The target is the YcgL domain-containing protein NCTC12872_00483 from Gammaproteobacteria, or possibly one domain of it: MICAIYRSSKKEGMYLYIEKKEDFSSLPEELLNSFGKPQFAMLFNLKGEKQLRIASNDEVLNTIKQQGFYLQVPPLPENLLNSLK

The starting binder is a 119-residue nanobody: QVQLVESGGGLVQAGGSLRLSCAASGSVNSGGSMGWYRQAPGKQRELVAAIFQGGYLFYADSVKGRFTISRDNAKNTVYLQMNSLKPGDTAVYYCNLRQKEDGELRSYWGQGTQVTVSS

Residues are numbered sequentially along each chain, not by an antibody scheme. The site spans two stretches of the target, S26 to L31 and T63 to V73, with M14 and E19 nearby. The binder meets it with CDR1, CDR2, CDR3 and framework residue L47. All structures and outcomes here are computed, so each verdict reflects a prediction and not an experiment.

We begin with F52I, in CDR2. Binder F52 rests against target P28, L31, Q67 and F69. Predicted binding with F52I worsens. Isoleucine still reaches target L31 and F69 but loses P28 and Q67, which suggests that a short, branched side chain cannot cover this patch as the flat ring does.

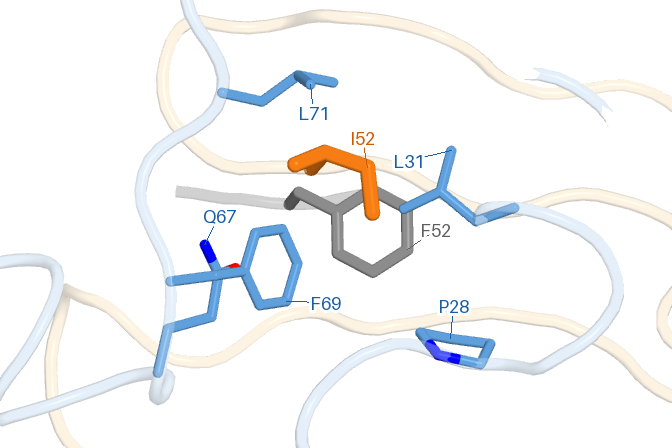
F52I beside target P28, L31, Q67 and F69, with the old side chain gray, the new one orange and target residues blue. The close-ups each come from a single predicted structure, whose polar contacts are dashed; some don't hold up in repeat predictions, and the text doesn't count them.

Now combine S30R, F52M and Y56R. Binder S30, in CDR1, grazes target Q66, while Y56, in CDR2, lies against target M14, L71, V73 and N79. This mutant is predicted to reduce affinity greatly, and no reliable complex emerges. Removing both rings and putting a charge beside hydrophobic residues could each be costly, but we cannot separate the effects.

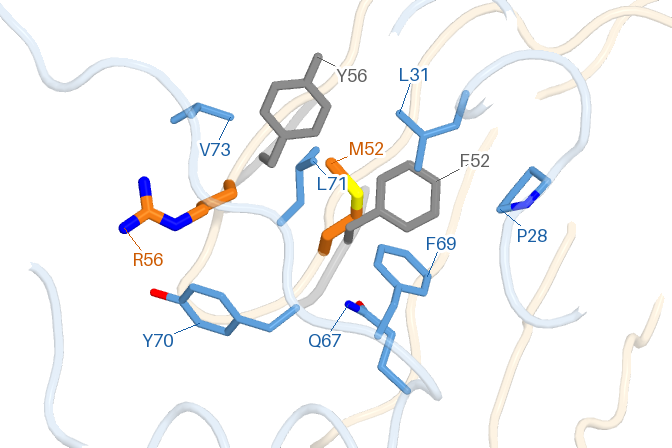
Y56R and F52M with target P28, L31, F69, L71 and V73.

Consider S30L, F58Y and K100Y. Binder F58, in CDR2, touches target E30 and L31. K100, in CDR3, forms a salt bridge with target E19 and runs along K65 to G68. Binding probably deteriorates. Y58 keeps the same neighbors, but L30 finds no stable partner, Y100 loses the salt bridge, and binder G31 loses its hydrogen bond to target Q66. The missing charge pair is one plausible cause.

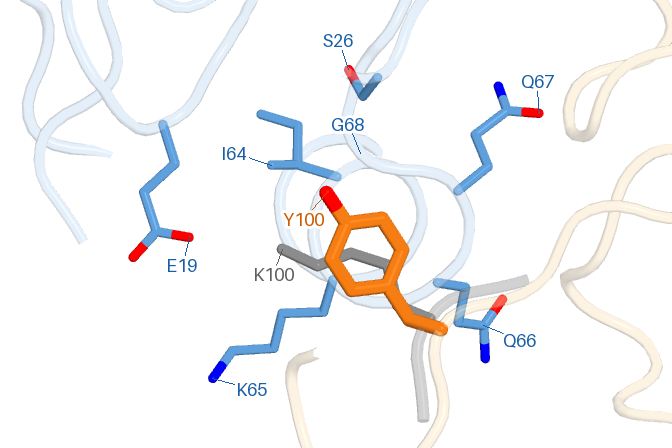
K100Y with target E19 and K65 to G68.

The next mutant pairs G32L with Q53S. Binder G32, in CDR1, brushes target Q66, and Q53, in CDR2, touches target T63 and makes a backbone hydrogen bond with Q67. Next to the starting design, it is predicted to bind worse. S53 keeps that bond but no longer reaches T63, L32 only skims target Q67, and binder G31 lets go of Q66. Either mutation could be responsible.

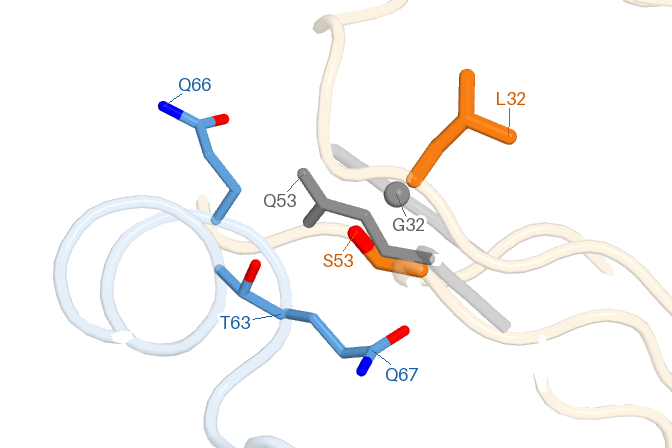
Q53S and G32L with target T63, Q66 and Q67.

Take F52L, L57W and Q99D together. Besides replacing the ring at 52, these alter binder L57, which touches target S83 from CDR2, and Q99, which grazes target Q66 from CDR3. Carrying them, the binder is severely impaired in modelled binding. There is no trustworthy pose to inspect, though the result is consistent with a need for F52.

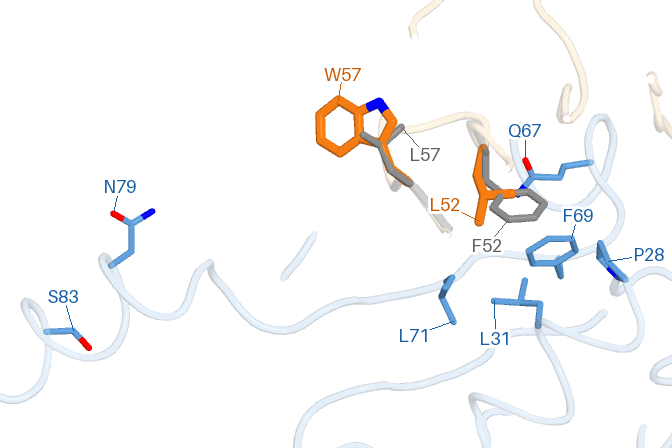
F52L and L57W with target P28, L31, F69, N79 and S83.

G31L gives a side chain to a CDR1 position that offers only a backbone hydrogen bond to target Q66. Predicted binding improves. The leucine keeps the bond and settles against target N62, T63 and Q66, while binder S30 gains a backbone bond to Q66. It probably fills space that glycine leaves empty along this helix. G31L is carried forward as the best design so far.

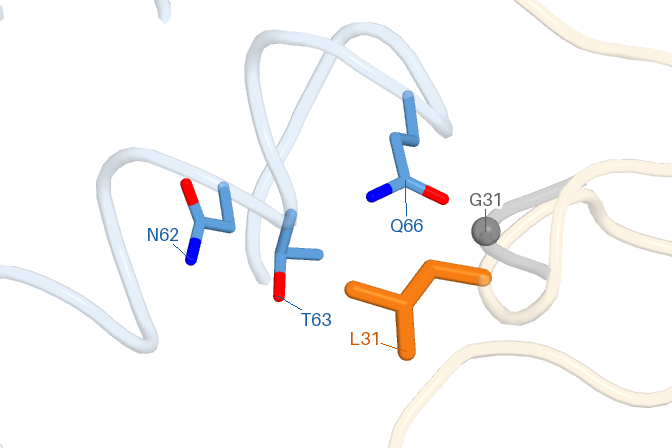
G31L with target N62, T63 and Q66.

Q99S shortens a binder residue that has only a glancing contact with target Q66. It is computed to lower affinity. Serine makes the same faint contact, but CDR1 loosens: binder N29 and S30 lose their hold on target Q66, and binder L31 leaves target N62. Binder Q53 gains contacts, apparently too little to compensate. Q99 may help to support the neighboring loop.

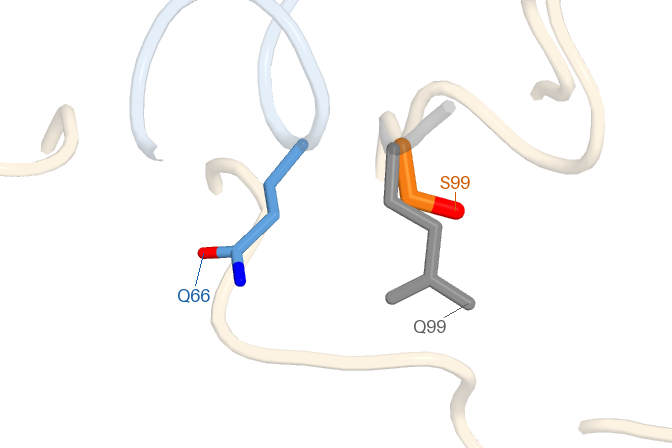
Q99S with target Q66.

Now try N29S, L31N and Q53N. Binder N29 touches target Q66, and binder L31 covers N62, T63 and Q66. In the current model, Q53 contacts target T63 and Y70 and hydrogen-bonds to Q67 and the L71 backbone. Binding probably stays about the same. N53 preserves those contacts. S29 and N31 add hydrogen bonds to Q66, perhaps offsetting the loss of the leucine's packing and the backbone bond from binder S30. The G31L design remains our reference.

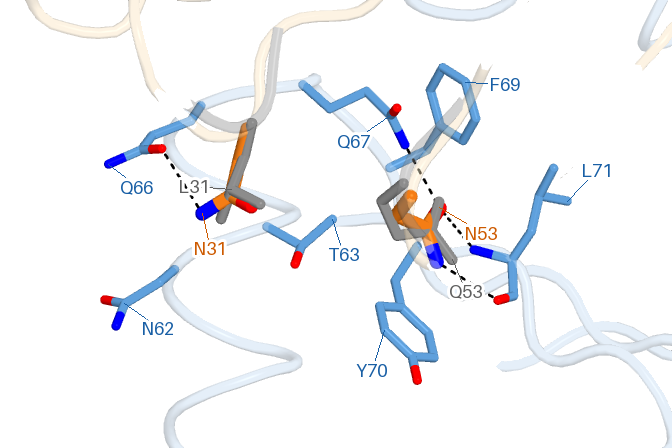
Q53N and L31N with target T63, Q66, Q67, Y70 and L71.

S33N and K100H alter a CDR1 serine lying against target Q67 and the lysine paired with target E19. Against the best design so far, this mutant is expected to bind far worse. N33 hydrogen-bonds to Q67 and H100 to the target K65 backbone, but the salt bridge is gone and binder L31 leaves target N62 and T63. Histidine is short and mostly neutral, so it is probably a poor partner for E19, although S33N may share the blame.

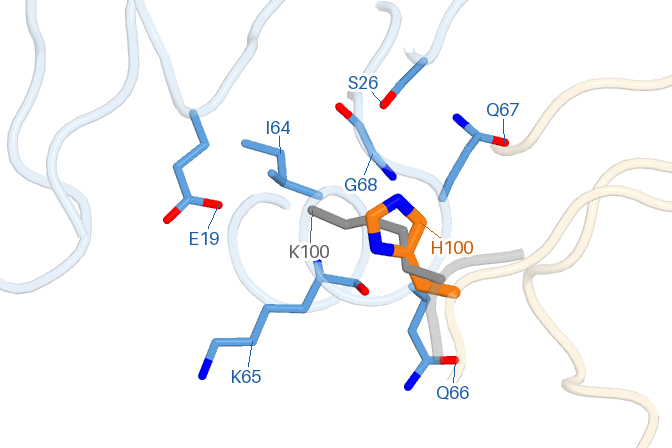
K100H with target E19 and K65 to G68.

L31N and Q53N return, facing the same target residues, now with R106Y at a CDR3 position that has no lasting target contact. Carrying these, the binder is improved in predicted binding. N31 hydrogen-bonds to target Q66, N53 keeps the glutamine's network, and Y106 also stays off the target. The earlier neutral result with both asparagines hints at an indirect role for R106Y, but that mutant also had N29S, and the contacts do not explain the gain. All three mutations are carried forward.

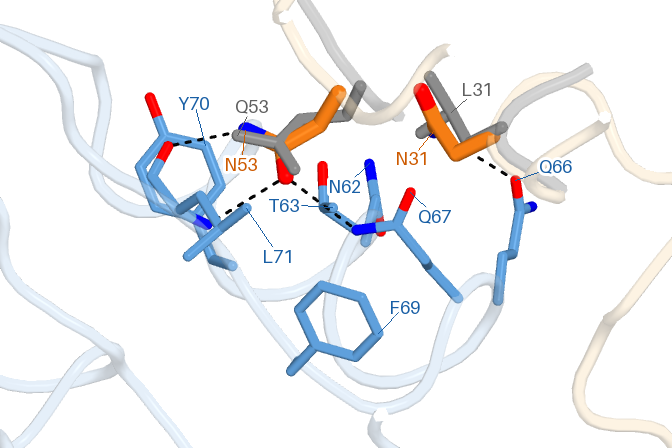
Q53N and L31N with target N62, T63, Q66, Q67 and L71.

N29S and G32A are modest CDR1 mutations, at residues that respectively touch and graze target Q66. Modelled binding holds about level. S29 maintains its contact and A32 makes no steady one, so these positions appear to tolerate small residues. Neither mutation is kept.

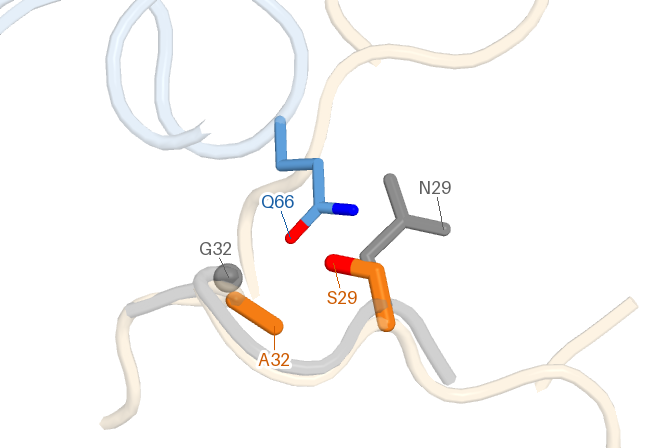
N29S and G32A with target Q66.

Consider F52M with N53L. Binder F52 now reaches target L71 as well as its original partners, and N53 bonds to target Q67 and the L71 backbone. The pair is predicted to cause a large drop in affinity. M52 retains only target F69, L53 loses the side-chain hydrogen bonds, and several CDR1 contacts with target Q66 vanish. Leucine has no polar group to replace the amide, and flexible methionine seems a poor substitute for the ring.

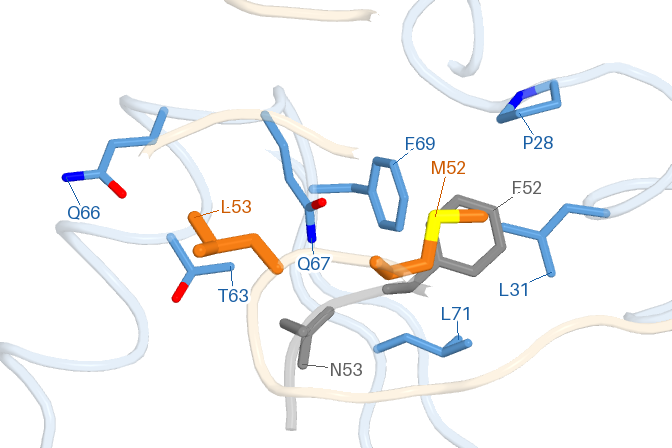
N53L and F52M with target P28, L31, Q67, F69 and L71.

L57T alters a binder residue that by now has no consistent contact with the target. Binding probably persists essentially unchanged. Threonine makes no steady contact either, and binder S33 merely trades packing against target Q67 for a hydrogen bond. The position seems to contribute little, and L57 stays.

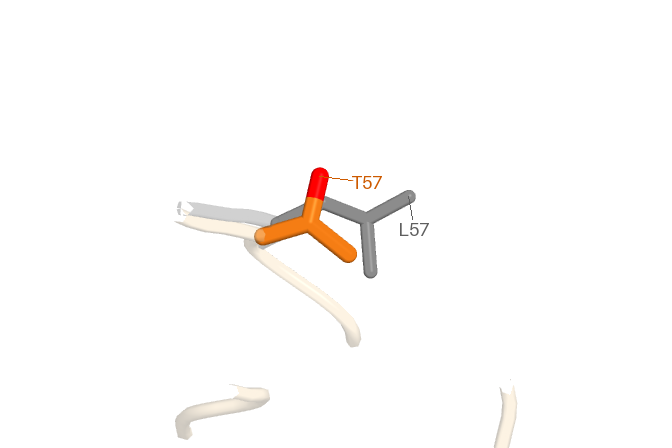
L57T, with no target residue close enough to be drawn.

K100R swaps one positive side chain for another opposite target E19. Next to the best design so far, it is predicted to bind worse. Yet arginine keeps the salt bridge and adds a hydrogen bond to the target I64 backbone, so the contacts do not account for the decline. Perhaps the slimmer lysine fits better along target K65 to G68. Charge alone appears insufficient.

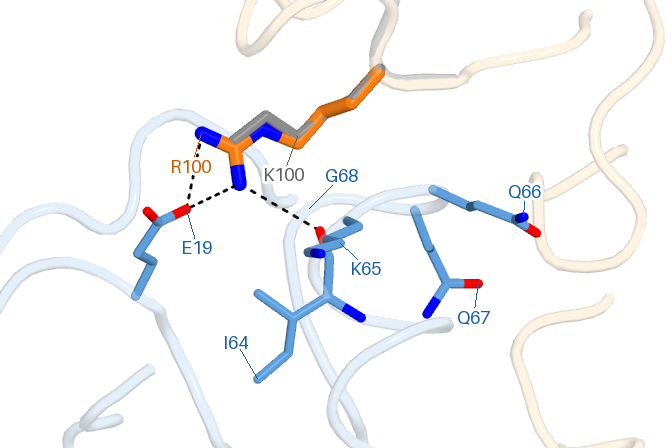
K100R with target E19 and I64 to G68.

F52I and N53D again change the binder ring on the hydrophobic patch and the amide bonded to target Q67 and L71. With both, the binder is greatly impaired in computed binding. I52 loses target P28 and Q67, and D53 loses the side-chain hydrogen bonds. Aspartate resembles asparagine in shape but cannot donate a hydrogen bond from its side chain, which may add to the cost already seen for F52I alone.

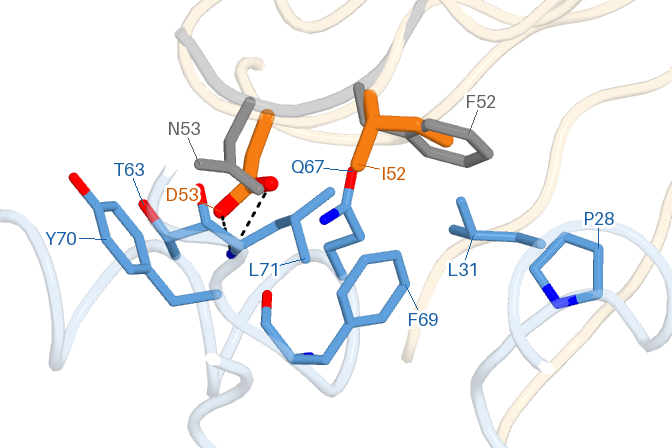
N53D and F52I with target P28, L31, Q67, F69 and L71.

Next come N29Y and L105V. Binder N29 rests on target Q66, and L105, in CDR3, on target S26. Predicted binding improves. Each new residue keeps the same partner, so the reason is not evident. Tyrosine may cover more of Q66, or valine may sit more snugly, but neither is tested alone. Both join the best design so far.

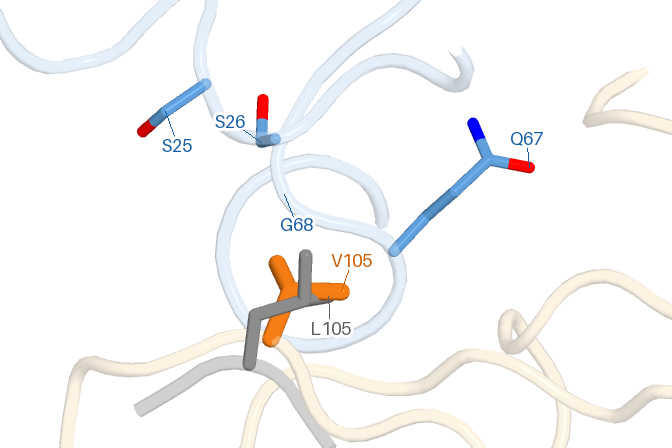
L105V with target S25, S26, Q67 and G68.

G32R puts a long, charged side chain where binder glycine just brushes target Q66. The mutation is roughly neutral for predicted affinity. Arginine only skims target Q67, and binder N31 gains a backbone bond to Q67 as S30 loses one to Q66. There seems to be room here but little to gain, and G32 stays.

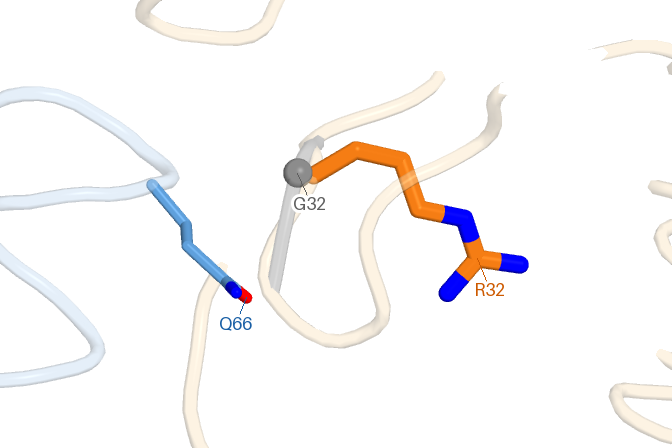
G32R with target Q66.

F58L and V105S shrink the binder residues that touch, respectively, target E30, L31 and S34, and target S26. Binding probably remains much as it was. L58 keeps E30 and L31 but loses S34, S105 hydrogen-bonds to S26, and binder S30 loses its bonds to target Q66. Both positions look tolerant, though gains and losses could be cancelling. The pair is not kept.

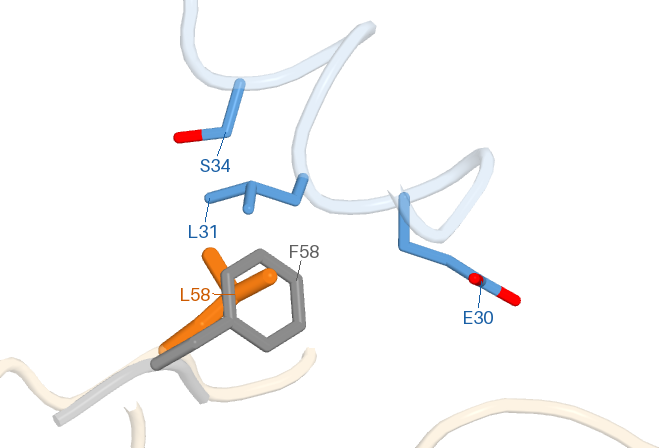
F58L with target E30, L31 and S34.

R98A and K100L remove two positive charges from CDR3. Binder R98 hydrogen-bonds to the target S26 backbone and touches P28, while K100 pairs with target E19. Compared with the best design so far, this mutant is expected to bind far worse. A98 has no stable contact, L100 keeps its backbone bond to target Q66 without the salt bridge, and the binder shifts position. The two long side chains probably anchor CDR3, though their shares are unresolved.

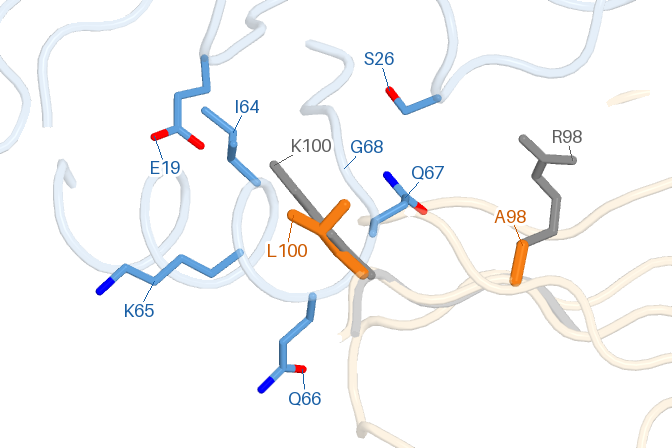
K100L and R98A with target E19, S26 and K65 to G68.

The best design overall carries N29Y, G31N (by way of leucine), Q53N, L105V and R106Y. It is predicted to bind far better than the start, with a confidently modelled interface.

Its sequence is: QVQLVESGGGLVQAGGSLRLSCAASGSVYSNGSMGWYRQAPGKQRELVAAIFNGGYLFYADSVKGRFTISRDNAKNTVYLQMNSLKPGDTAVYYCNLRQKEDGEVYSYWGQGTQVTVSS

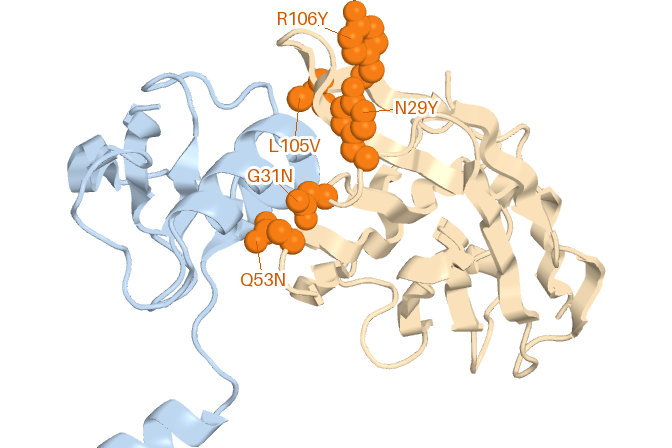
The whole final complex, with the target pale blue, the binder pale orange and side chains that differ from the start as orange spheres.

For this target, the predictions favor phenylalanine at binder 52, covering target P28, L31, F69 and L71, and an amide at 53, bonding to target Q67 and the L71 backbone. They favor lysine at 100, opposite target E19, and CDR1 residues 29 to 31 held closely against target Q66, with leucine or asparagine at 31. Binder Y56 on target M14, L71 and V73 and binder R98 on target S26 and P28 also look worth keeping, though each is changed only in combination. Framework L47 touches target E30 and is untested.

Binder positions 32, 57, 58 and 105 appear more forgiving. The predictions argue against aliphatic residues at 52, against shortening Q99 to serine, and against replacing K100, even with arginine. With less certainty, they also disfavor losing the amide at 53.